Target, a putative zinc ribbon domain-containing protein from bacteria: MPKGPFCQSCGMPLNKPEDFGTDEKGLHINDYCQYCYKDGQFTEPKITKEQMIEKVSPMIAEKMGMSAQEAKKITEDSVPNLKRWSDQCCGHCG

Starting nanobody: QVQLQESGGGLVQAGGSLRLSCAASGITLGTAFAAWYRQTPGKQRERIAIISKFNPTLYVDSVKGRFTISRDDAKNTMYLQMNSLIPEDTAVYYCNLAQVYFDSKREFWGRGTQVTVSS

The predicted pose of the binder on its target:
């Protein structure tokens, strides 16, 4: 899987400097977007992989004008492969 | 600045094939939904095929089994292979990239390429 310029939490693209999240000193980081990571912290540190799918899927359906089923399939095929979720090795991640 | 350049359109006999290409610059294809749209005069553009970086590909029913969307990330180019063409496929075909965020969408369009299918 290419380590692309996309958020490793939610899959949003990272194209311009303002798309990137920030560390505790306000410097941009490479892995996460502004919506997921700010000031050195995840904005939603307790959200689960499944909850992220449920958050992203309706947004994709709306923005791309596709059915809820189509958007969910795309999201289920993408989110679990992102670094935040695929590096899990224990049962209390989330 | 983002530019999308379609190529491969033209005149083809019914039953024939064409391959459309969309070369992107100023944007990495893998960060976007990549889609082909088509438009006939007097109608709104219709998305006929879409691909994301992870799959799946999605198609409208009228082109399923005949058209295949694909992507070459090394060339930053997407393709539409069109087989078994029929006169109803005659349209201007547009390349589209969409970067989707929680509160916005950045969308980019090519200029279009004419496909004409004669019987």
């Amino acid at each position: 899987m290419p380590k692309g310029p996309f958020c490793q939490s939610c899959g949003m693209p990272l194209n311009k400097p303002e798309d990137f999240g920030t560390d505790e000193k306000g410097l941009h980081i490479n892995d996460y977007c502004q919506y997921c990571y700010k000031d050195g912290q995840f904005t939603e540190p307790k959200i689960t992989k499944e909850q992220m799918i449920e958050k992203v899927s309706p947004m994709i359906a709306e923005k791309m004008g596709m059915s809820a089923q189509e958007a969910k399939k795309i999201t289920e095929d993408s989110v679990p492969n992102l670094k935040r979720w695929s590096d899990q090795c224990c049962g209390h991640c989330g | 600045q983002v530019q999308l350049q379609e190529s491969g359109g033209g005149l083809v006999q019914a039953g024939g094939s064409l391959r459309l290409s969309c070369a992107a610059s100023g944007i990495t294809l893998g960060t976007a939904f990549a889609a082909w749209y088509r438009q006939t005069p007097g109608k709104q553009r219709e998305r006929i095929a879409i691909i994301s970086k992870f799959n799946p590909t999605l198609y409208v029913d009228s082109v399923k089994g005949r058209f295949t969307i694909s992507r070459d990330d090394a060339k930053n180019t997407m393709y539409l292979q069109m087989n078994s063409l029929i006169p109803e496929d005659t349209a201007v075909y547009y390349c589209n990239l969409a970067q989707v965020y929680f509160d916005s969408k950045r969308e980019f369009w090519g200029r279009g390429t004419q496909v004409t299918v004669s019987s």

The site combined a helical surface, including target M59, I60, K63, M64, I74 and S78, with loops carrying target F6, M12, P13, Y35 and M66. The nanobody met it mainly through CDR2 and CDR3, with additional contacts from its CDR1 and framework. Residues are numbered sequentially along each chain, not by an antibody scheme. All structures and outcomes here were computed, not measured.

## Mutant 1: D103I

D103I in CDR3 was predicted to bind far worse than the starting design. The aspartate had rested against target Y35 and hydrogen-bonded to it, whereas the mutant could not be placed reliably on the target. Isoleucine cannot form that side-chain bond, but without a dependable structure the cause remained uncertain.

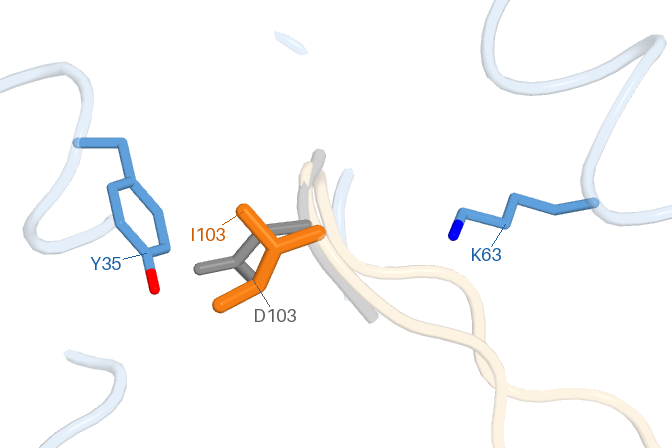
D103I near target Y35 and K63, with the old side chain gray, the new one orange and target residues blue. Each close-up shows one of several predicted models, with close polar atoms joined by dashes; the text counts only contacts that most of the models share.

## Mutant 2: N55K

The CDR2 mutation N55K was computed to be neutral. Asparagine had only grazed target D77, and lysine found no lasting partner. A nearby opposite charge was not enough to produce a salt bridge.

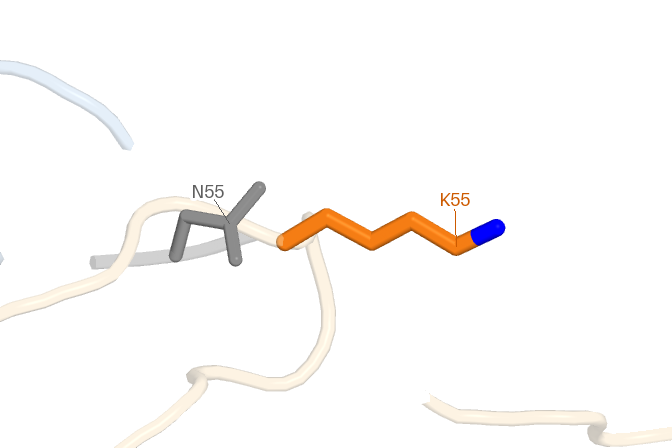
N55K, with no target residue close enough to be drawn.

## Mutant 3: F102I

F102I in CDR3 left predicted binding about the same. The phenylalanine had lain against target C10, M12, Y35, K55, V56 and M59, of which isoleucine kept only M12 and Y35. Hydrogen bonds from binder R47 to the target G65 backbone and from binder D103 to target Y35 also disappeared. Losing the latter bond therefore seemed insufficient to explain D103I.

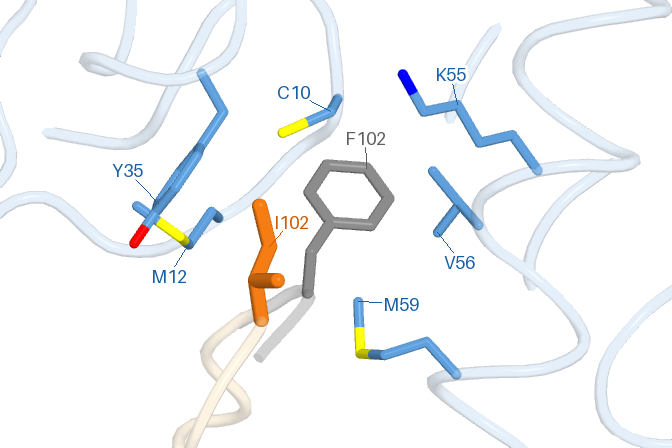
F102I among target C10, M12, Y35, K55, V56 and M59.

## Mutant 4: Y101F

The predicted effect of Y101F in CDR3 was negligible. Removing the hydroxyl cost hydrogen bonds to target D19 and the P13 backbone, leaving the ring against target P13 and N15. Binder F102 also lost contact with target M59, and binder D103 its bond to target Y35. These polar bonds may have offered little advantage over bonds to water.

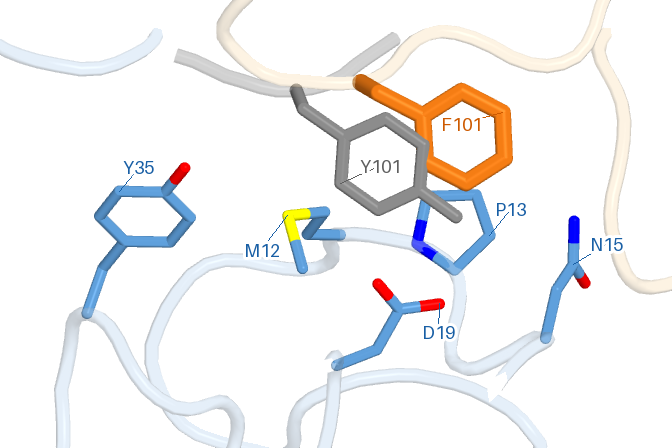
Y101F beside target P13, N15 and D19.

## Mutant 5: F54Y

With F54Y in CDR2, the nanobody was predicted to bind about as well as before. Phenylalanine had touched target F6, S78 and L82, while tyrosine met S78 and the polar N81, an exchange with no evident benefit. Binder R47 also lost its bond to the target G65 backbone.

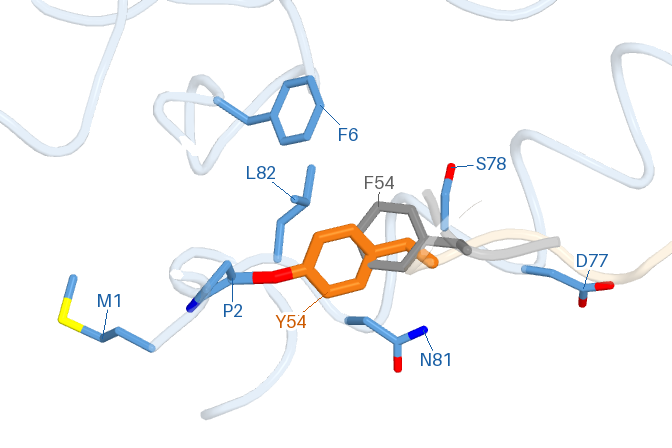
F54Y near target F6, S78, N81 and L82.

## Mutant 6: V100Y

V100Y in CDR3 was computed to be strongly unfavorable, so the starting design remained the best so far. Valine had nestled among target M59, I60, K63 and M64, and no trustworthy arrangement emerged with tyrosine. The much larger ring probably did not fit this space.

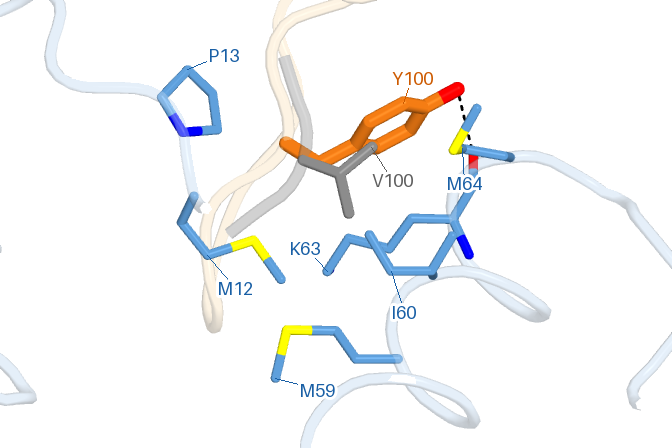
V100Y among target M59, I60, K63 and M64.

## Mutant 7: F102Y

F102Y in CDR3 gave a better predicted binder and was carried forward. Tyrosine retained the contacts with target C10, M12, Y35 and M59 but dropped K55 and V56. The hydrogen bonds from binder R47 to target G65 and from binder D103 to target Y35 were lost too. With no new bond from the hydroxyl, the contacts did not explain the gain.

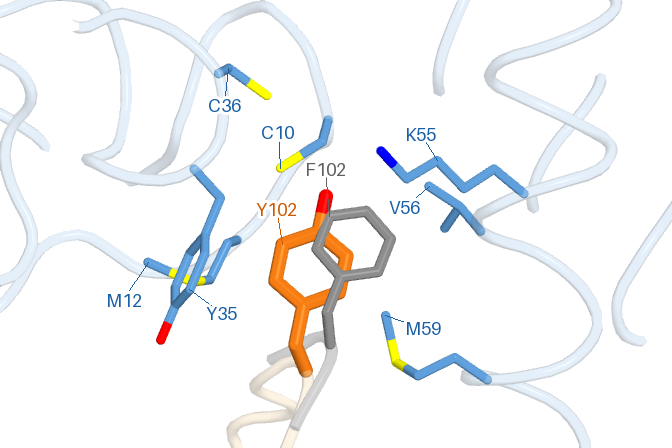
F102Y beside target C10, M12, Y35 and M59.

## Mutant 8: K53I

Added to F102Y, the CDR2 mutation K53I was predicted to stabilize the complex and was kept. Like lysine, isoleucine leaned on target F6, but it also touched target S78 and hydrogen-bonded to it through the binder backbone. Neighboring binder S52 gained contact with target I74. A compact, uncharged side chain may have let the loop settle closer to this largely nonpolar surface.

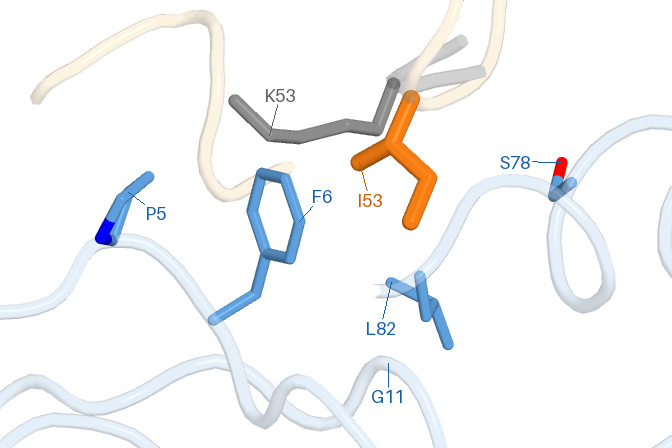
K53I near target P5, F6 and S78.

## Mutant 9: R106L

R106L in CDR3 made no appreciable difference to predicted binding. In the starting design, arginine had formed a salt bridge with target D19 while lying near the like-charged target K16. In the best design so far, however, it merely brushed target N15. Leucine made no persistent contact, so little was exchanged.

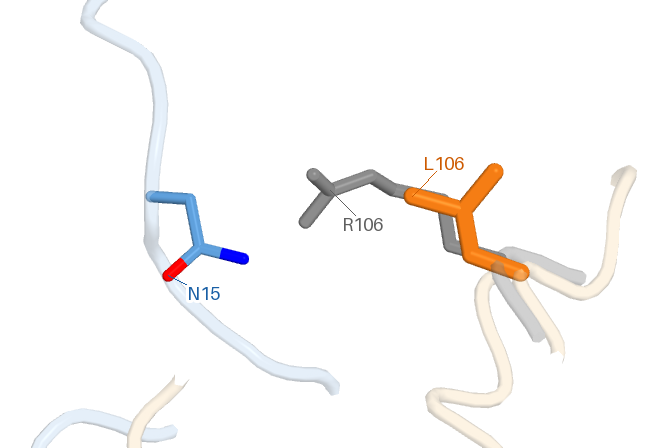
R106L beside target N15.

## Mutant 10: S52Y

The predicted effect of S52Y in CDR2 was positive, and it joined F102Y and K53I in the best design so far. Serine had reached only target I74, whereas tyrosine spanned I60, I74 and S78. Binder P56 also gained contact with target I74.

In return, binder I53 lost both its packing and its hydrogen bond with target S78, and binder V100 parted from target I60. Covering the target's hydrophobic isoleucines with an aromatic ring apparently outweighed those losses.

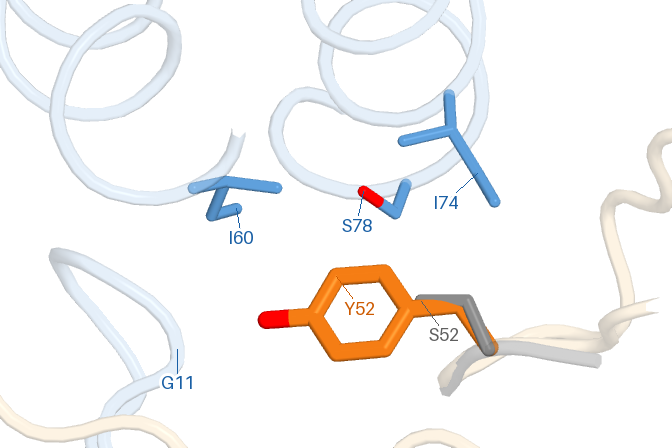
S52Y among target I60, I74 and S78.

## Mutant 11: G30Y

G30Y in CDR1 was computed to be neutral against the triple mutant. Glycine had scarcely reached target F6, and tyrosine packed against it. The added contact brought no clear benefit, perhaps because it was peripheral.

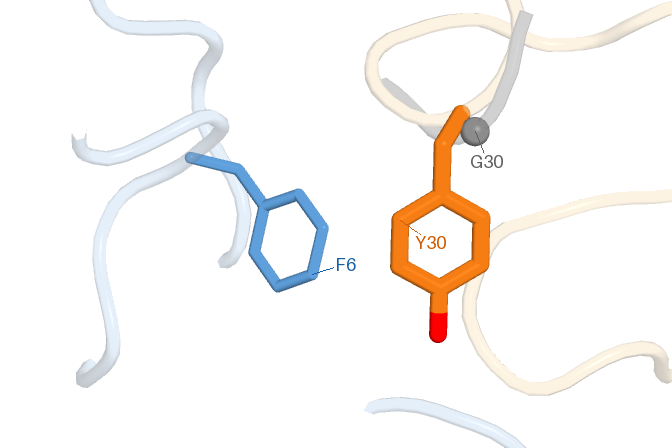
G30Y beside target F6.

## Mutant 12: D103Y

Predicted binding held steady with D103Y in CDR3. By this stage the aspartate only skimmed target Y35 and K63. Tyrosine settled against Y35, suggesting that there was room for a ring but little to gain from one.

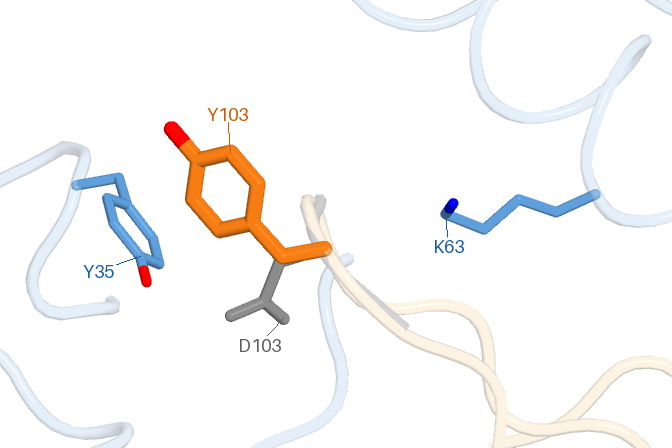
D103Y near target Y35 and K63.

## Mutant 13: G30V

The CDR1 mutant G30V was neither a better nor a poorer predicted binder. Valine made glancing contact with target P5 and F6, hardly more than glycine had with F6. Together with G30Y, this suggested a tolerant position.

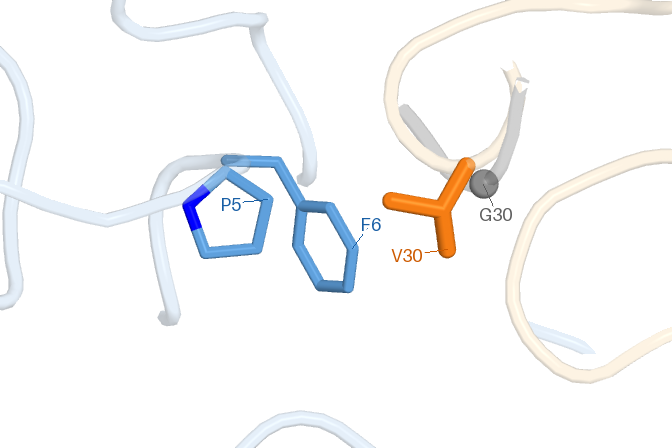
G30V near target P5 and F6.

## Mutant 14: S104Y

S104Y in CDR3 had essentially no predicted effect. Serine had been just within reach of target K63, and even the larger tyrosine only grazed target K16 and K63. The extra bulk found no firm surface to rest on.

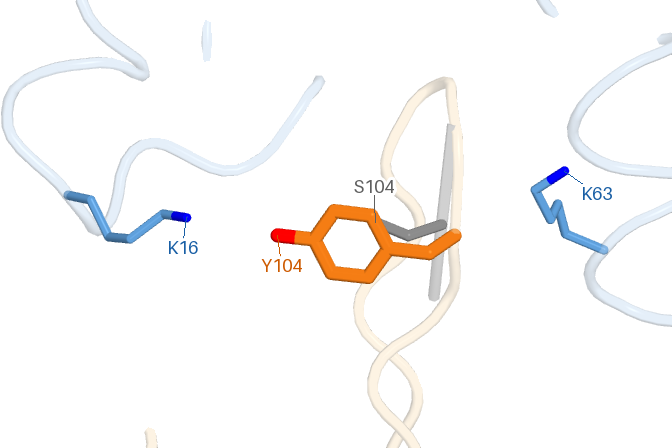
S104Y near target K16 and K63.

## Mutant 15: Y52W

Y52W in CDR2 was predicted to bind about as well as the best design so far, so tyrosine stayed. Tryptophan covered the same target residues, I60, I74 and S78, and binder I53 recovered its packing and backbone hydrogen bond with target S78. Either aromatic side chain appeared sufficient for this patch.

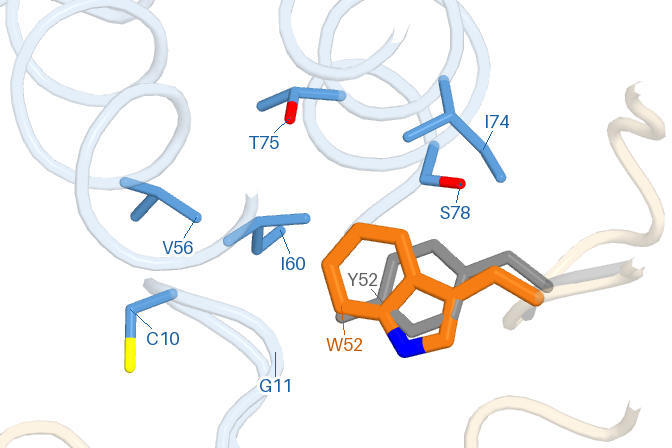
Y52W among target I60, I74 and S78.

## Mutant 16: L58E

L58E in CDR2 was predicted to destabilize the complex severely. Leucine had sat against target M66, E70, K73 and I74, while the glutamate mutant had no reliable binding geometry. Burying a carboxylate against methionine and isoleucine would probably be costly, and target E70 may have repelled it despite the nearby lysine.

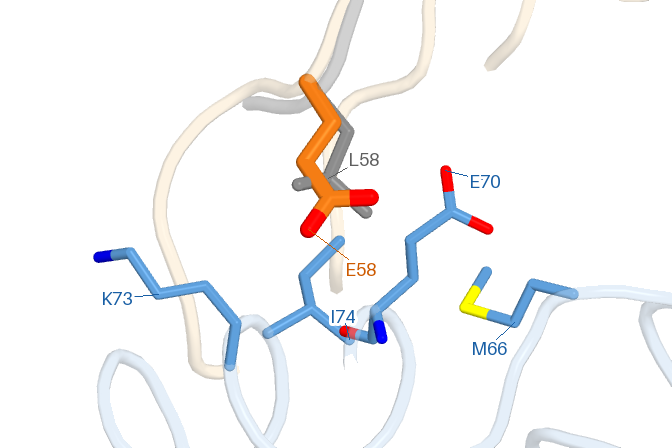
L58E laid onto the earlier design's pose, with target M66, E70, K73 and I74.

## Mutant 17: D103E

The computed effect of D103E in CDR3 was neutral. Aspartate had lightly touched target Y35 and K63, and glutamate brushed only K63. Extending the negative charge by one carbon created no salt bridge.

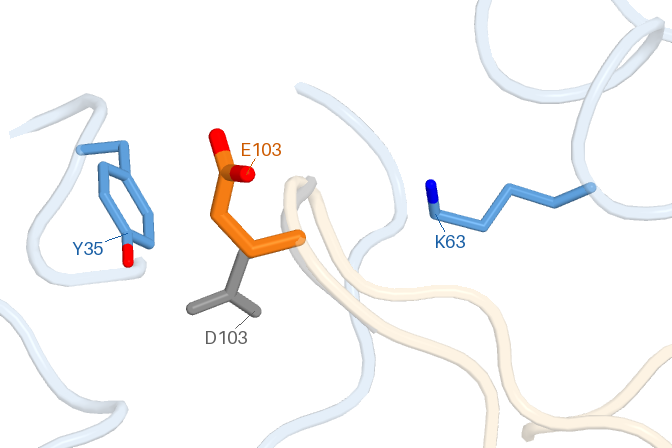
D103E near target Y35 and K63.

## Mutant 18: D103Q

D103Q in CDR3 left predicted binding roughly unchanged. Glutamine replaced the aspartate's faint contacts with a hydrogen bond to target Y35. Restoring a bond there did not help, just as losing one in F102I and Y101F had done no evident harm.

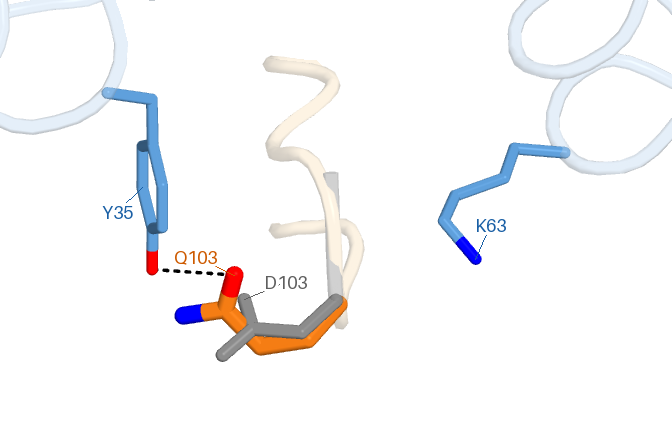
D103Q beside target Y35 and K63.

## What the predictions favor

The best design overall combined S52Y, K53I and F102Y and was predicted to bind far better than the start, with a confidently modelled interface.

Its sequence: QVQLQESGGGLVQAGGSLRLSCAASGITLGTAFAAWYRQTPGKQRERIAIIYIFNPTLYVDSVKGRFTISRDDAKNTMYLQMNSLIPEDTAVYYCNLAQVYYDSKREFWGRGTQVTVSS

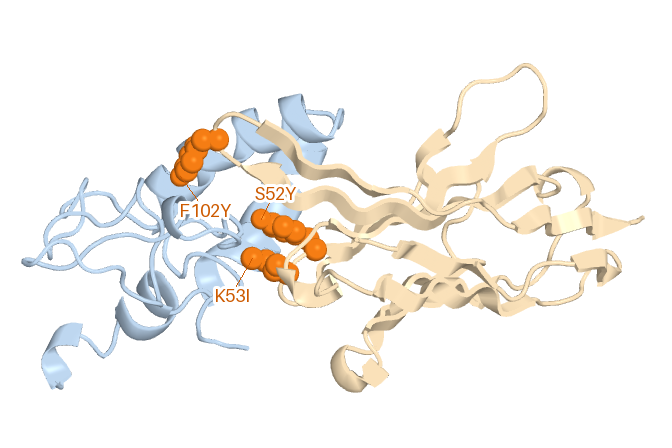
The whole final complex, with the target pale blue, the binder pale orange and the side chains changed by S52Y, K53I and F102Y as orange spheres.

The predictions favored nonpolar and aromatic coverage of the target's helices and adjoining loops. In CDR2, that meant tyrosine or tryptophan at position 52 over target I60, I74 and S78, isoleucine rather than lysine at 53 beside target F6, and leucine at 58 against target M66 and I74. In CDR3, it meant a compact valine at 100 against target M59 and M64, and tyrosine at 102 against target M12 and Y35. Phenylalanine and tyrosine served about equally at binder positions 54 and 101.

Binder F33 also lay on the hydrophobic patch, and binder R47 and K105 hydrogen-bonded to the target backbone, though none of these was tested by mutation. The substitutions tried at binder positions 30, 55, 103, 104 and 106 offered no predicted gain, even when they added a contact. The changes to avoid were a bulky ring at 100, a negative charge at 58 and isoleucine at 103. That last penalty remained unexplained and was tested only in the starting design, while the later design tolerated tyrosine, glutamate and glutamine there.